The surface this nanobody covers is made of helices and adjoining loops, with acidic and hydrophobic side chains lying close together. It belongs to a colicin D immunity protein domain-containing protein from Sporomusaceae.

Target sequence: MTAAAEKLKAICLDFLNQKIDLFDYLEAFAETYAEVEDALNDEEYEVFDQISEDNGMAIFADAEYDADFALSEEELREQVAQHLAALG

Starting nanobody: QVQLVESGGGLVQAGGSLRLSCAASGFSVSIYLMAWYRQAPGKEREWVAAIDTLYGFAKYADSVKGRFTISRDNAKNTVYLQMNSLKPEDTAVYYCYVGAGGEYWGQGTQVTVSA

Here is the predicted structure of the unmutated complex.
């Protein structure tokens, strides 16, 4: 696993283990992903790109949208854990 | 002092275009979402489009997909709504919405689309 992927995985694990709250996670992931995404291999990029999309959907959970439109914080944790498992 | 400044509303013929702007200032916490809602006379306020400030994803109500585009200027905390192919049913007061540790609403700008 690349050093870039290890940085992103560490941020995700802190969120899954509740060491950081949702908004701190969303900010840290976005900043780090923008910094390191070019250093990811193809498999790693696909995983973390999907996590990035799920993170964006969790932002919309605070808006007045129907549930089919956004992810709750709990749903986001489930999706992040599932995607990280794909890295093996 | 939290302030939302909306502009760009007006009267336009069907098939025309308008661009709405909403500049957000005075927030002491991070803004995570900017959006547009609208309310037609006698109807409930409905969501139109939203954009997140971190990942840049945009979402649209089905009634405006392909016609409206939301965008933002990250440096100015300003959100735009480009409205193309306007229809009389788009006539409403359009409200800027900001999500930032709470919900913040603009005063609204009138959009009127004539046949």
């Amino acid at each position: 696993m690349t050093a870039a992927a290890e940085k992103l995985k560490a941020i995700c694990l802190d969120f899954l283990n509740q060491k950081i709250d949702l908004f701190d996670y969303l900010e840290a992931f976005a900043e780090t992903y923008a910094e390191v995404e070019d250093a990811l291999n193809d498999e790693e990029y696909e995983v973390f790109d999907q996590i990035s999309e799920d993170n964006g959907m969790a932002i919309f959970a605070d808006a007045e949208y129907d549930a089919d439109f956004a992810l709750s914080e709990e749903e986001l944790r489930e999706q992040v854990a599932q995607h990280l498992a794909a890295l093996g | 002092q939290v302030q939302l400044v909306e502009s760009g509303g007006g009267l336009v013929q069907a098939g025309g275009s308008l661009r709405l702007s909403c500049a957000a200032s005075g927030f002491s916490v991070s803004i995570y979402l900017m959006a547009w809602y609208r309310q037609a006379p006698g109807k409930e306020r409905e969501w139109v489009a939203a954009i997140d400030t971190l990942y840049g994803f945009a979402k649209y109500a089905d009634s405006v997909k392909g016609r409206f585009t939301i965008s933002r200027d990250n440096a100015k905390n300003t959100v735009y709504l480009q409205m193309n192919s306007l229809k009389p049913e788009d006539t409403a007061v359009y409200y800027c919405y900001v999500g930032a540790g709470g919900e913040y609403w603009g005063q609204g700008t009138q959009v009127t689309v004539s046949a």

All structures and effects come from computation, with none measured in an experiment. Numbering is sequential along each chain, not by an antibody scheme. Mutations are always in the binder, and each mutant is made from and compared with the reference, the best design so far.

## Mutant 1

The starting design has no reliable pose, so its contacts are unknown. What do A50T, I51L and Y55G in CDR2 do to affinity?

Prediction: They lower it. The pose stays uncertain, leaving no contacts to explain why.

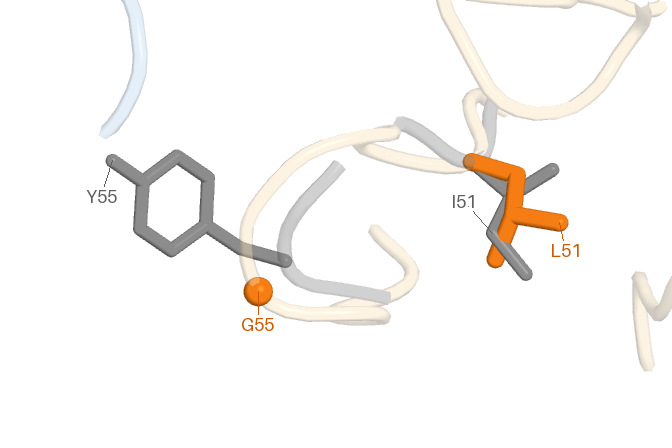
Y55G and I51L, with the old binder laid onto the new pose and no target residue near enough to draw; close-ups show old side chains gray, new ones orange and target residues blue. Throughout, dashed lines are the polar contacts of just the one model drawn; only those that persist from model to model count as bonds in the text.

## Mutant 2

Again without known contacts, is Y55I in CDR2 plus E103R in CDR3 a gain-of-affinity pair?

Prediction: No, it reduces affinity. No dependable pose emerges, and the mutations' effects cannot be separated.

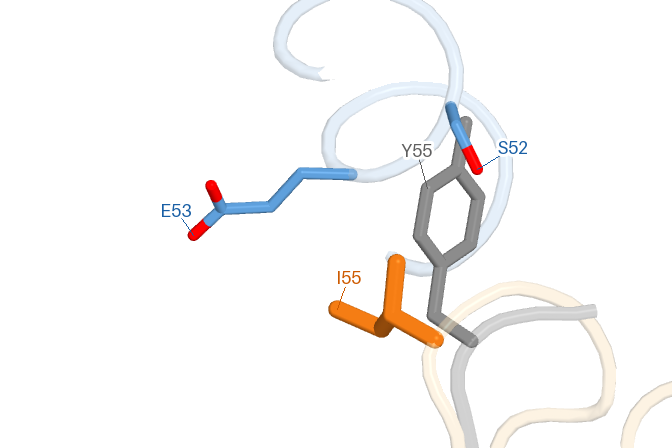
Y55I near target S52 and E53, with the old binder laid onto the new pose.

## Mutant 3

I only have budget for mutants that improve binding. Does S30T in CDR1 with G101R in CDR3 qualify, starting from the same uncertain pose?

Prediction: It qualifies; binding goes up, and this becomes the reference. T30 hydrogen-bonds to and rests against target E27, while R101 forms salt bridges with target D21 and D24. Both plausibly help anchor the binder on this acidic patch.

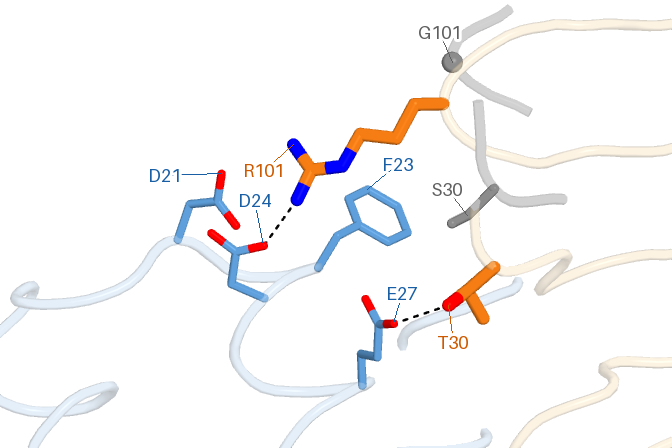
G101R and S30T with target D21, F23, D24 and E27.

## Mutant 4

L33 in CDR1 touches target I59, F60 and Y65. In CDR2, L54 touches target L26 and I59, and K59 lies against target F60 and F69, hydrogen-bonding to the latter's backbone. What do L33Y, L54D and K59R do to affinity?

Prediction: They lower it, and the pose becomes unreliable. Aspartate among hydrophobic neighbors is one suspect, a bulky tyrosine another.

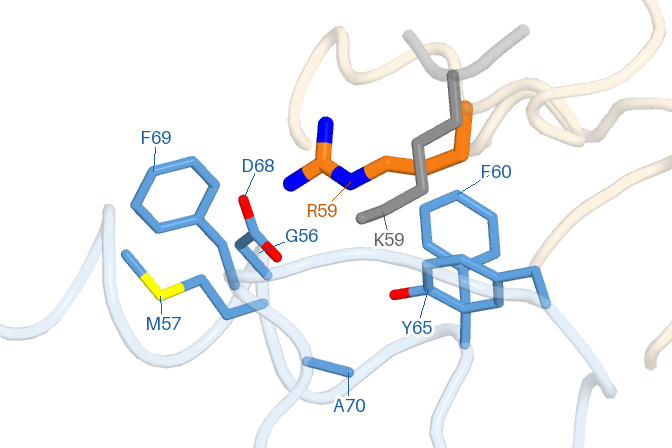
K59R with target M57, F60, Y65 and F69.

## Mutant 5

Is L54P, replacing the leucine against target L26 and I59, a gain-of-affinity substitution?

Prediction: No, it reduces affinity, leaving no trustworthy pose. Like aspartate, proline probably cannot reproduce leucine's hydrophobic reach.

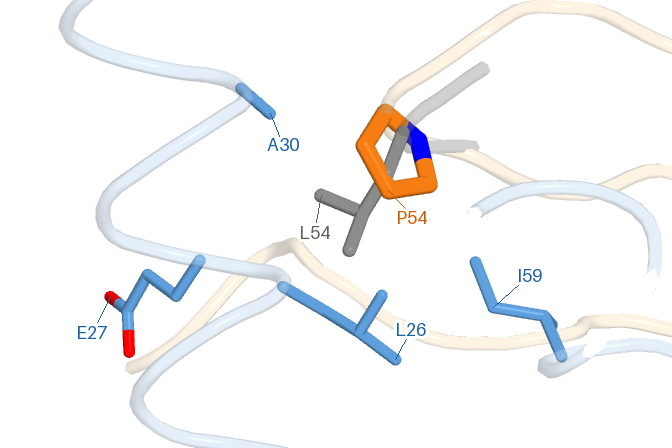
L54P with target L26, E27, A30 and I59.

## Mutant 6

Y97 in CDR3 only grazes target Y65. Does Y97F earn a place in the budget?

Prediction: It doesn't; binding is about flat, so the reference stays. F97 grazes the same residue, suggesting the hydroxyl matters little.

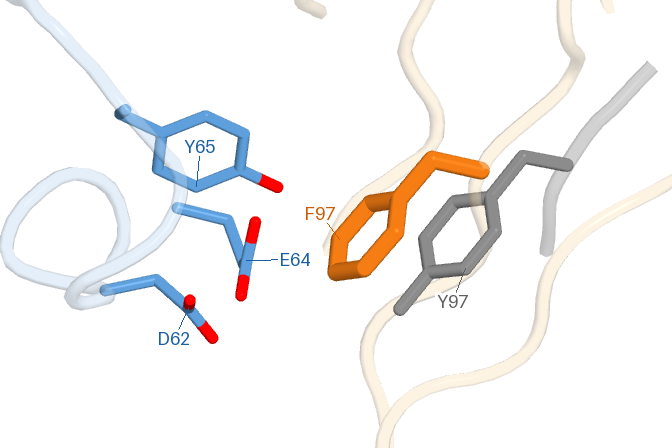
Y97F with target D62, E64 and Y65.

## Mutant 7

Y32 in CDR1 rests on target F23, while A100 in CDR3 has no lasting contact. What do Y32F and A100T do to affinity?

Prediction: They raise it, and both carry forward. F32 stays on target F23, which T100 now brushes. A more hydrophobic surround may suit that ring, though neither mutation is tested alone.

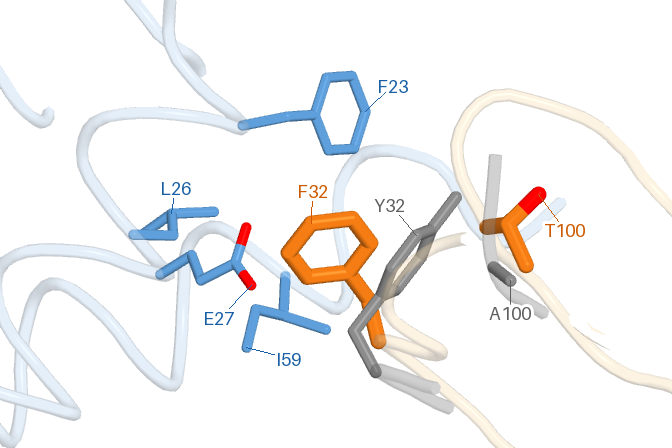
Y32F and A100T with target F23, L26, E27 and I59.

## Mutant 8

F57 in CDR2 covers target E53, G56 and F60. Is F57P a gain-of-affinity substitution?

Prediction: No, it reduces affinity. P57 makes no persistent contact, and binder T30 stops packing against target E27. In this setting, proline apparently fails to replace the ring's contacts.

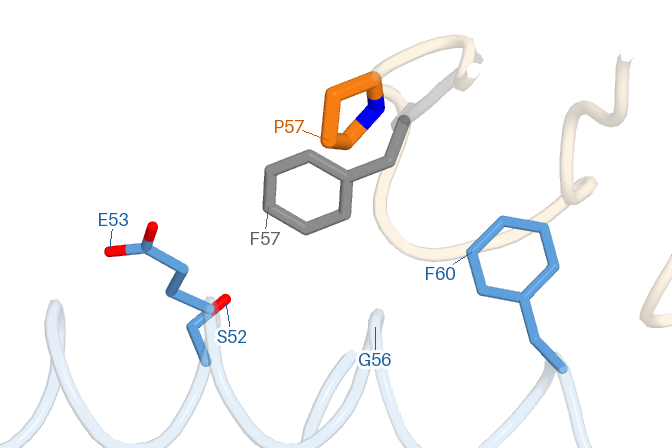
F57P with target S52, E53, G56 and F60.

## Mutant 9

D52 in CDR2 sits against target I59 and F60. Does D52Y qualify for the budget?

Prediction: It doesn't; binding goes down. Y52 touches target G56 and I59 but loses F60, perhaps because the ring is too large to sit where aspartate does.

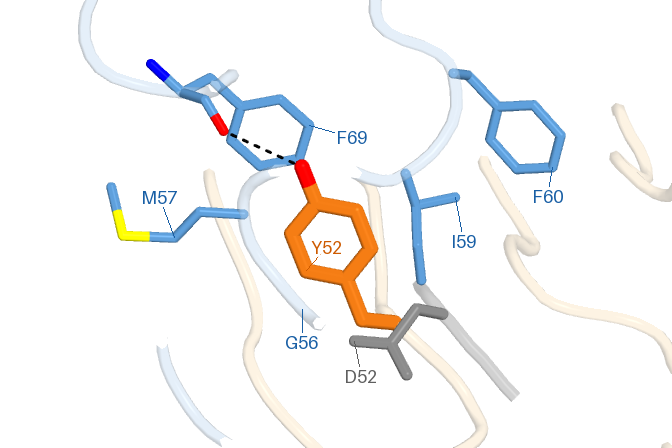
D52Y with target G56, I59 and F60.

## Mutant 10

F57 covers target E53, G56 and F60, binder K59 meets target F60 and F69, and G99 in CDR3 has no stable contact. What do F57P, K59L and G99K do to affinity?

Prediction: They raise it, giving a new reference. P57 now meets target G56, M57 and F60, L59 keeps lysine's partners, and K99 lies against target F23. Binder F32 gains target I59, while binder Y55 loses it.

Since F57P alone is unfavorable, its companions probably either outweigh it or help proline settle. Leucine suits aromatic neighbors, and lysine's hydrocarbon stem can cover a ring.

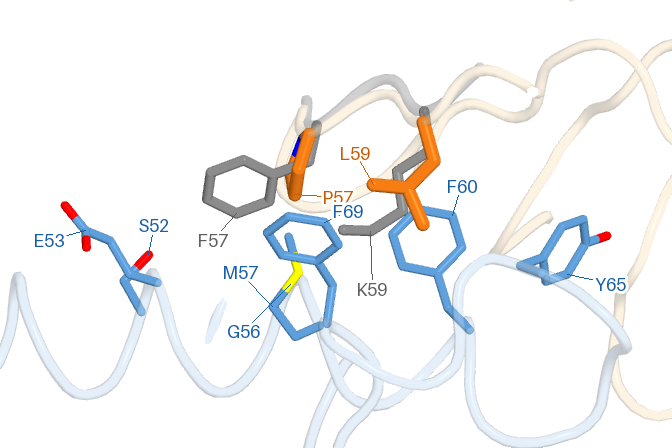
F57P and K59L with target G56, M57, F60 and F69.

## Mutant 11

L33 touches target I59, F60 and Y65; D52 touches target G56, I59 and F60; L59 touches target F60 and F69. Is L33M, D52S and L59K a gain-of-affinity combination?

Prediction: No, it reduces affinity sharply. K59 keeps its partners, but M33 loses target Y65 and S52 loses target I59. Binder Y37's hydrogen bond to target Y65 also goes, as does the packing of binder L54 on target L26 and binder P57 on target G56. The interface seems to loosen broadly, with no single mutation identifiable as the cause.

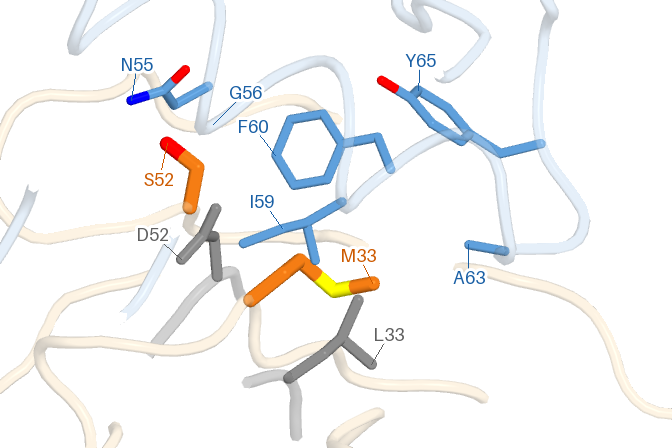
L33M and D52S with target G56, I59, F60 and Y65.

## Mutant 12

P57 lies against target G56, M57 and F60. Is P57V worth the budget?

Prediction: It isn't; binding drops steeply. V57 loses target M57, and target I59 trades binder F32 for Y55. Binder E103 also approaches the like-charged target D62. In this reference, proline may hold a loop shape that valine cannot.

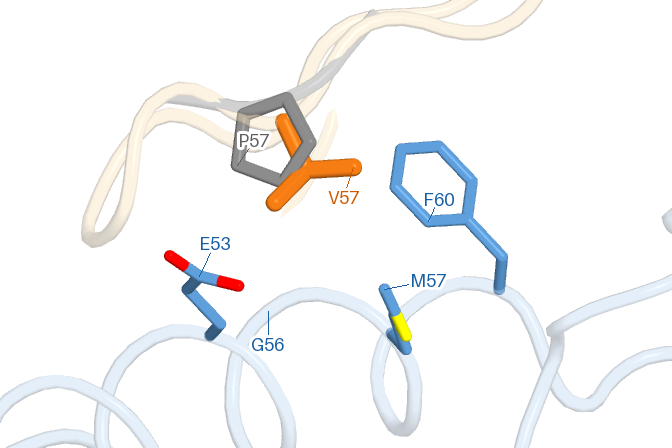
P57V with target E53, G56, M57 and F60.

## Mutant 13

L33 nestles against target I59, F60 and Y65. What does L33E do to affinity?

Prediction: It lowers it greatly, and no convincing pose remains. Burying a charge in this hydrophobic cluster is probably costly.

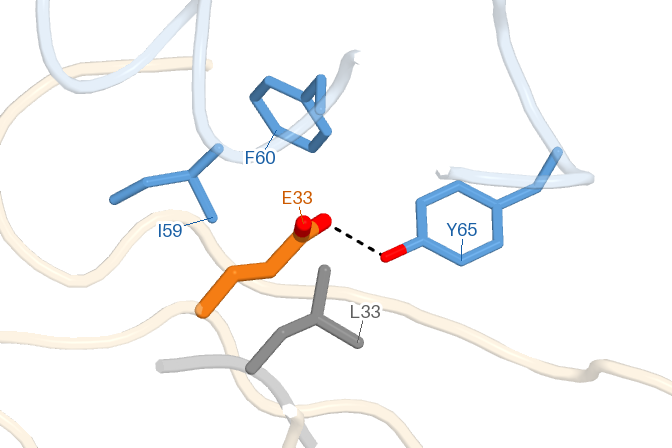
L33E with target I59, F60 and Y65.

## Mutant 14

L33, D52 and L59 all touch target F60, among other neighbors. Is L33E with D52S and L59K a gain-of-affinity combination?

Prediction: No, affinity falls a long way, and the pose is uncertain. L33E does this by itself, so little can be learned about the other mutations, except that they do not rescue it.

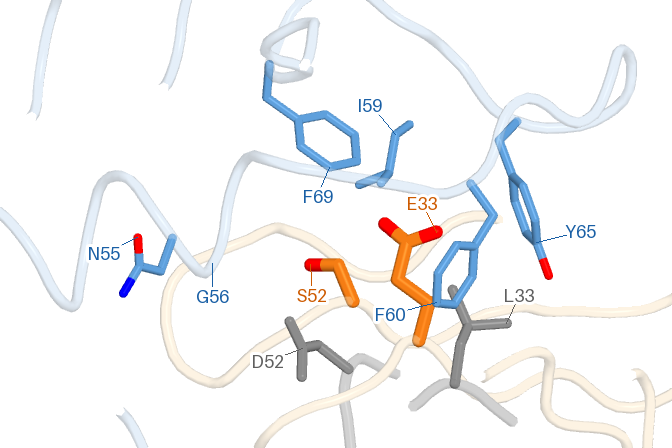
L33E and D52S with target G56, I59, F60 and Y65.

## Mutant 15

T53 in CDR2 has no consistent target contact. Does T53V qualify for the budget?

Prediction: It qualifies; binding goes up, and the reference takes on V53. Valine makes no consistent contact either, so contacts do not explain the gain.

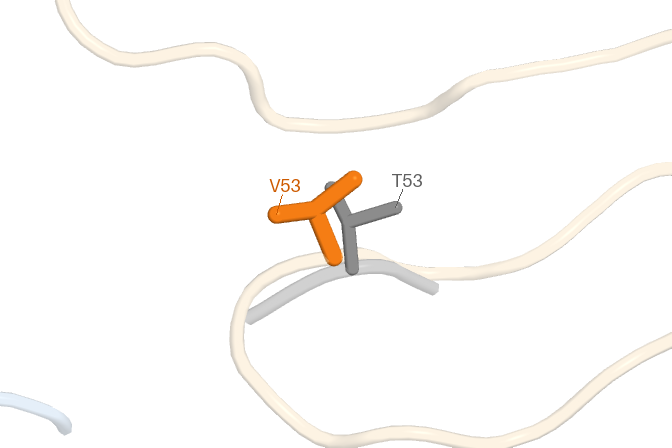
T53V, with no target residue near enough to draw.

## Mutant 16

T30 hydrogen-bonds to and rests against target E27. R101 forms salt bridges with target D21 and D24 and leans on F23. What do T30Y and R101I do to affinity?

Prediction: They lower it greatly. Y30 still touches target E27 but hydrogen-bonds to E31 instead, while I101 has no lasting contact. Losing the salt bridges is a likely cause, though T30Y may contribute.

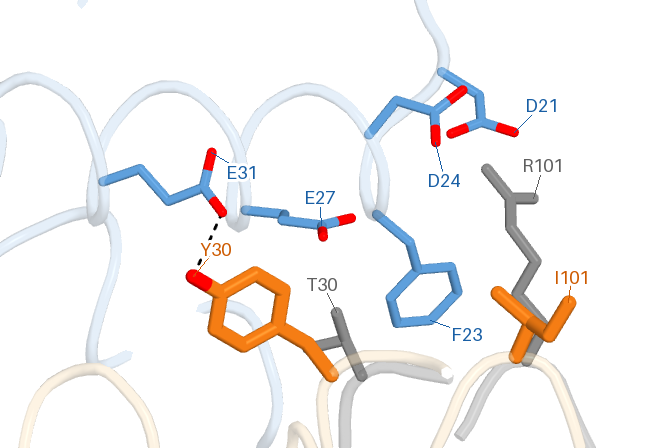
T30Y and R101I with target D21, F23, D24, E27 and E31.

## What does this target want from a binder?

The best design is mutant 15, carrying S30T, Y32F, T53V, F57P, K59L, G99K, A100T and G101R. It has a confidently modelled interface and is predicted to bind far better than the start.

Final nanobody: QVQLVESGGGLVQAGGSLRLSCAASGFSVTIFLMAWYRQAPGKEREWVAAIDVLYGPALYADSVKGRFTISRDNAKNTVYLQMNSLKPEDTAVYYCYVKTRGEYWGQGTQVTVSA

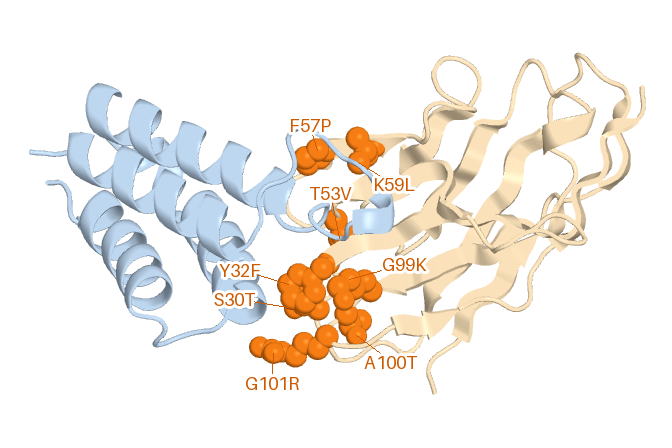
The final complex, with the target pale blue, the binder pale orange and side chains that differ from the start as orange spheres.

At the acidic patch, the predictions favor a long positive side chain, R101, for target D21 and D24, and a small hydrogen-bonding one, T30, for target E27. Binder F32, K99 and R101 cover target F23.

They also favor close, largely hydrophobic packing: binder L33 and the compact D52 on target I59 and F60, L54 on target L26 and A30, and L59 on target F60 and Y65. Proline at binder position 57, against target G56 and M57, is favored only in a background containing L59 and K99. Valine is preferred to threonine at binder position 53.

Binder Y55 packs widely, from target L26 and F29 to N55 and G56, and hydrogen-bonds to N55 and the backbone of L26 and A30. In the framework, Y37 hydrogen-bonds to target E64 and Y65, and W47 rests on Y65. None of these binder residues is tested alone.

In the binder, the predictions argue against glutamate at 33, tyrosine at 52, proline at 54, valine in place of P57, and replacing T30 and R101 together with tyrosine and isoleucine.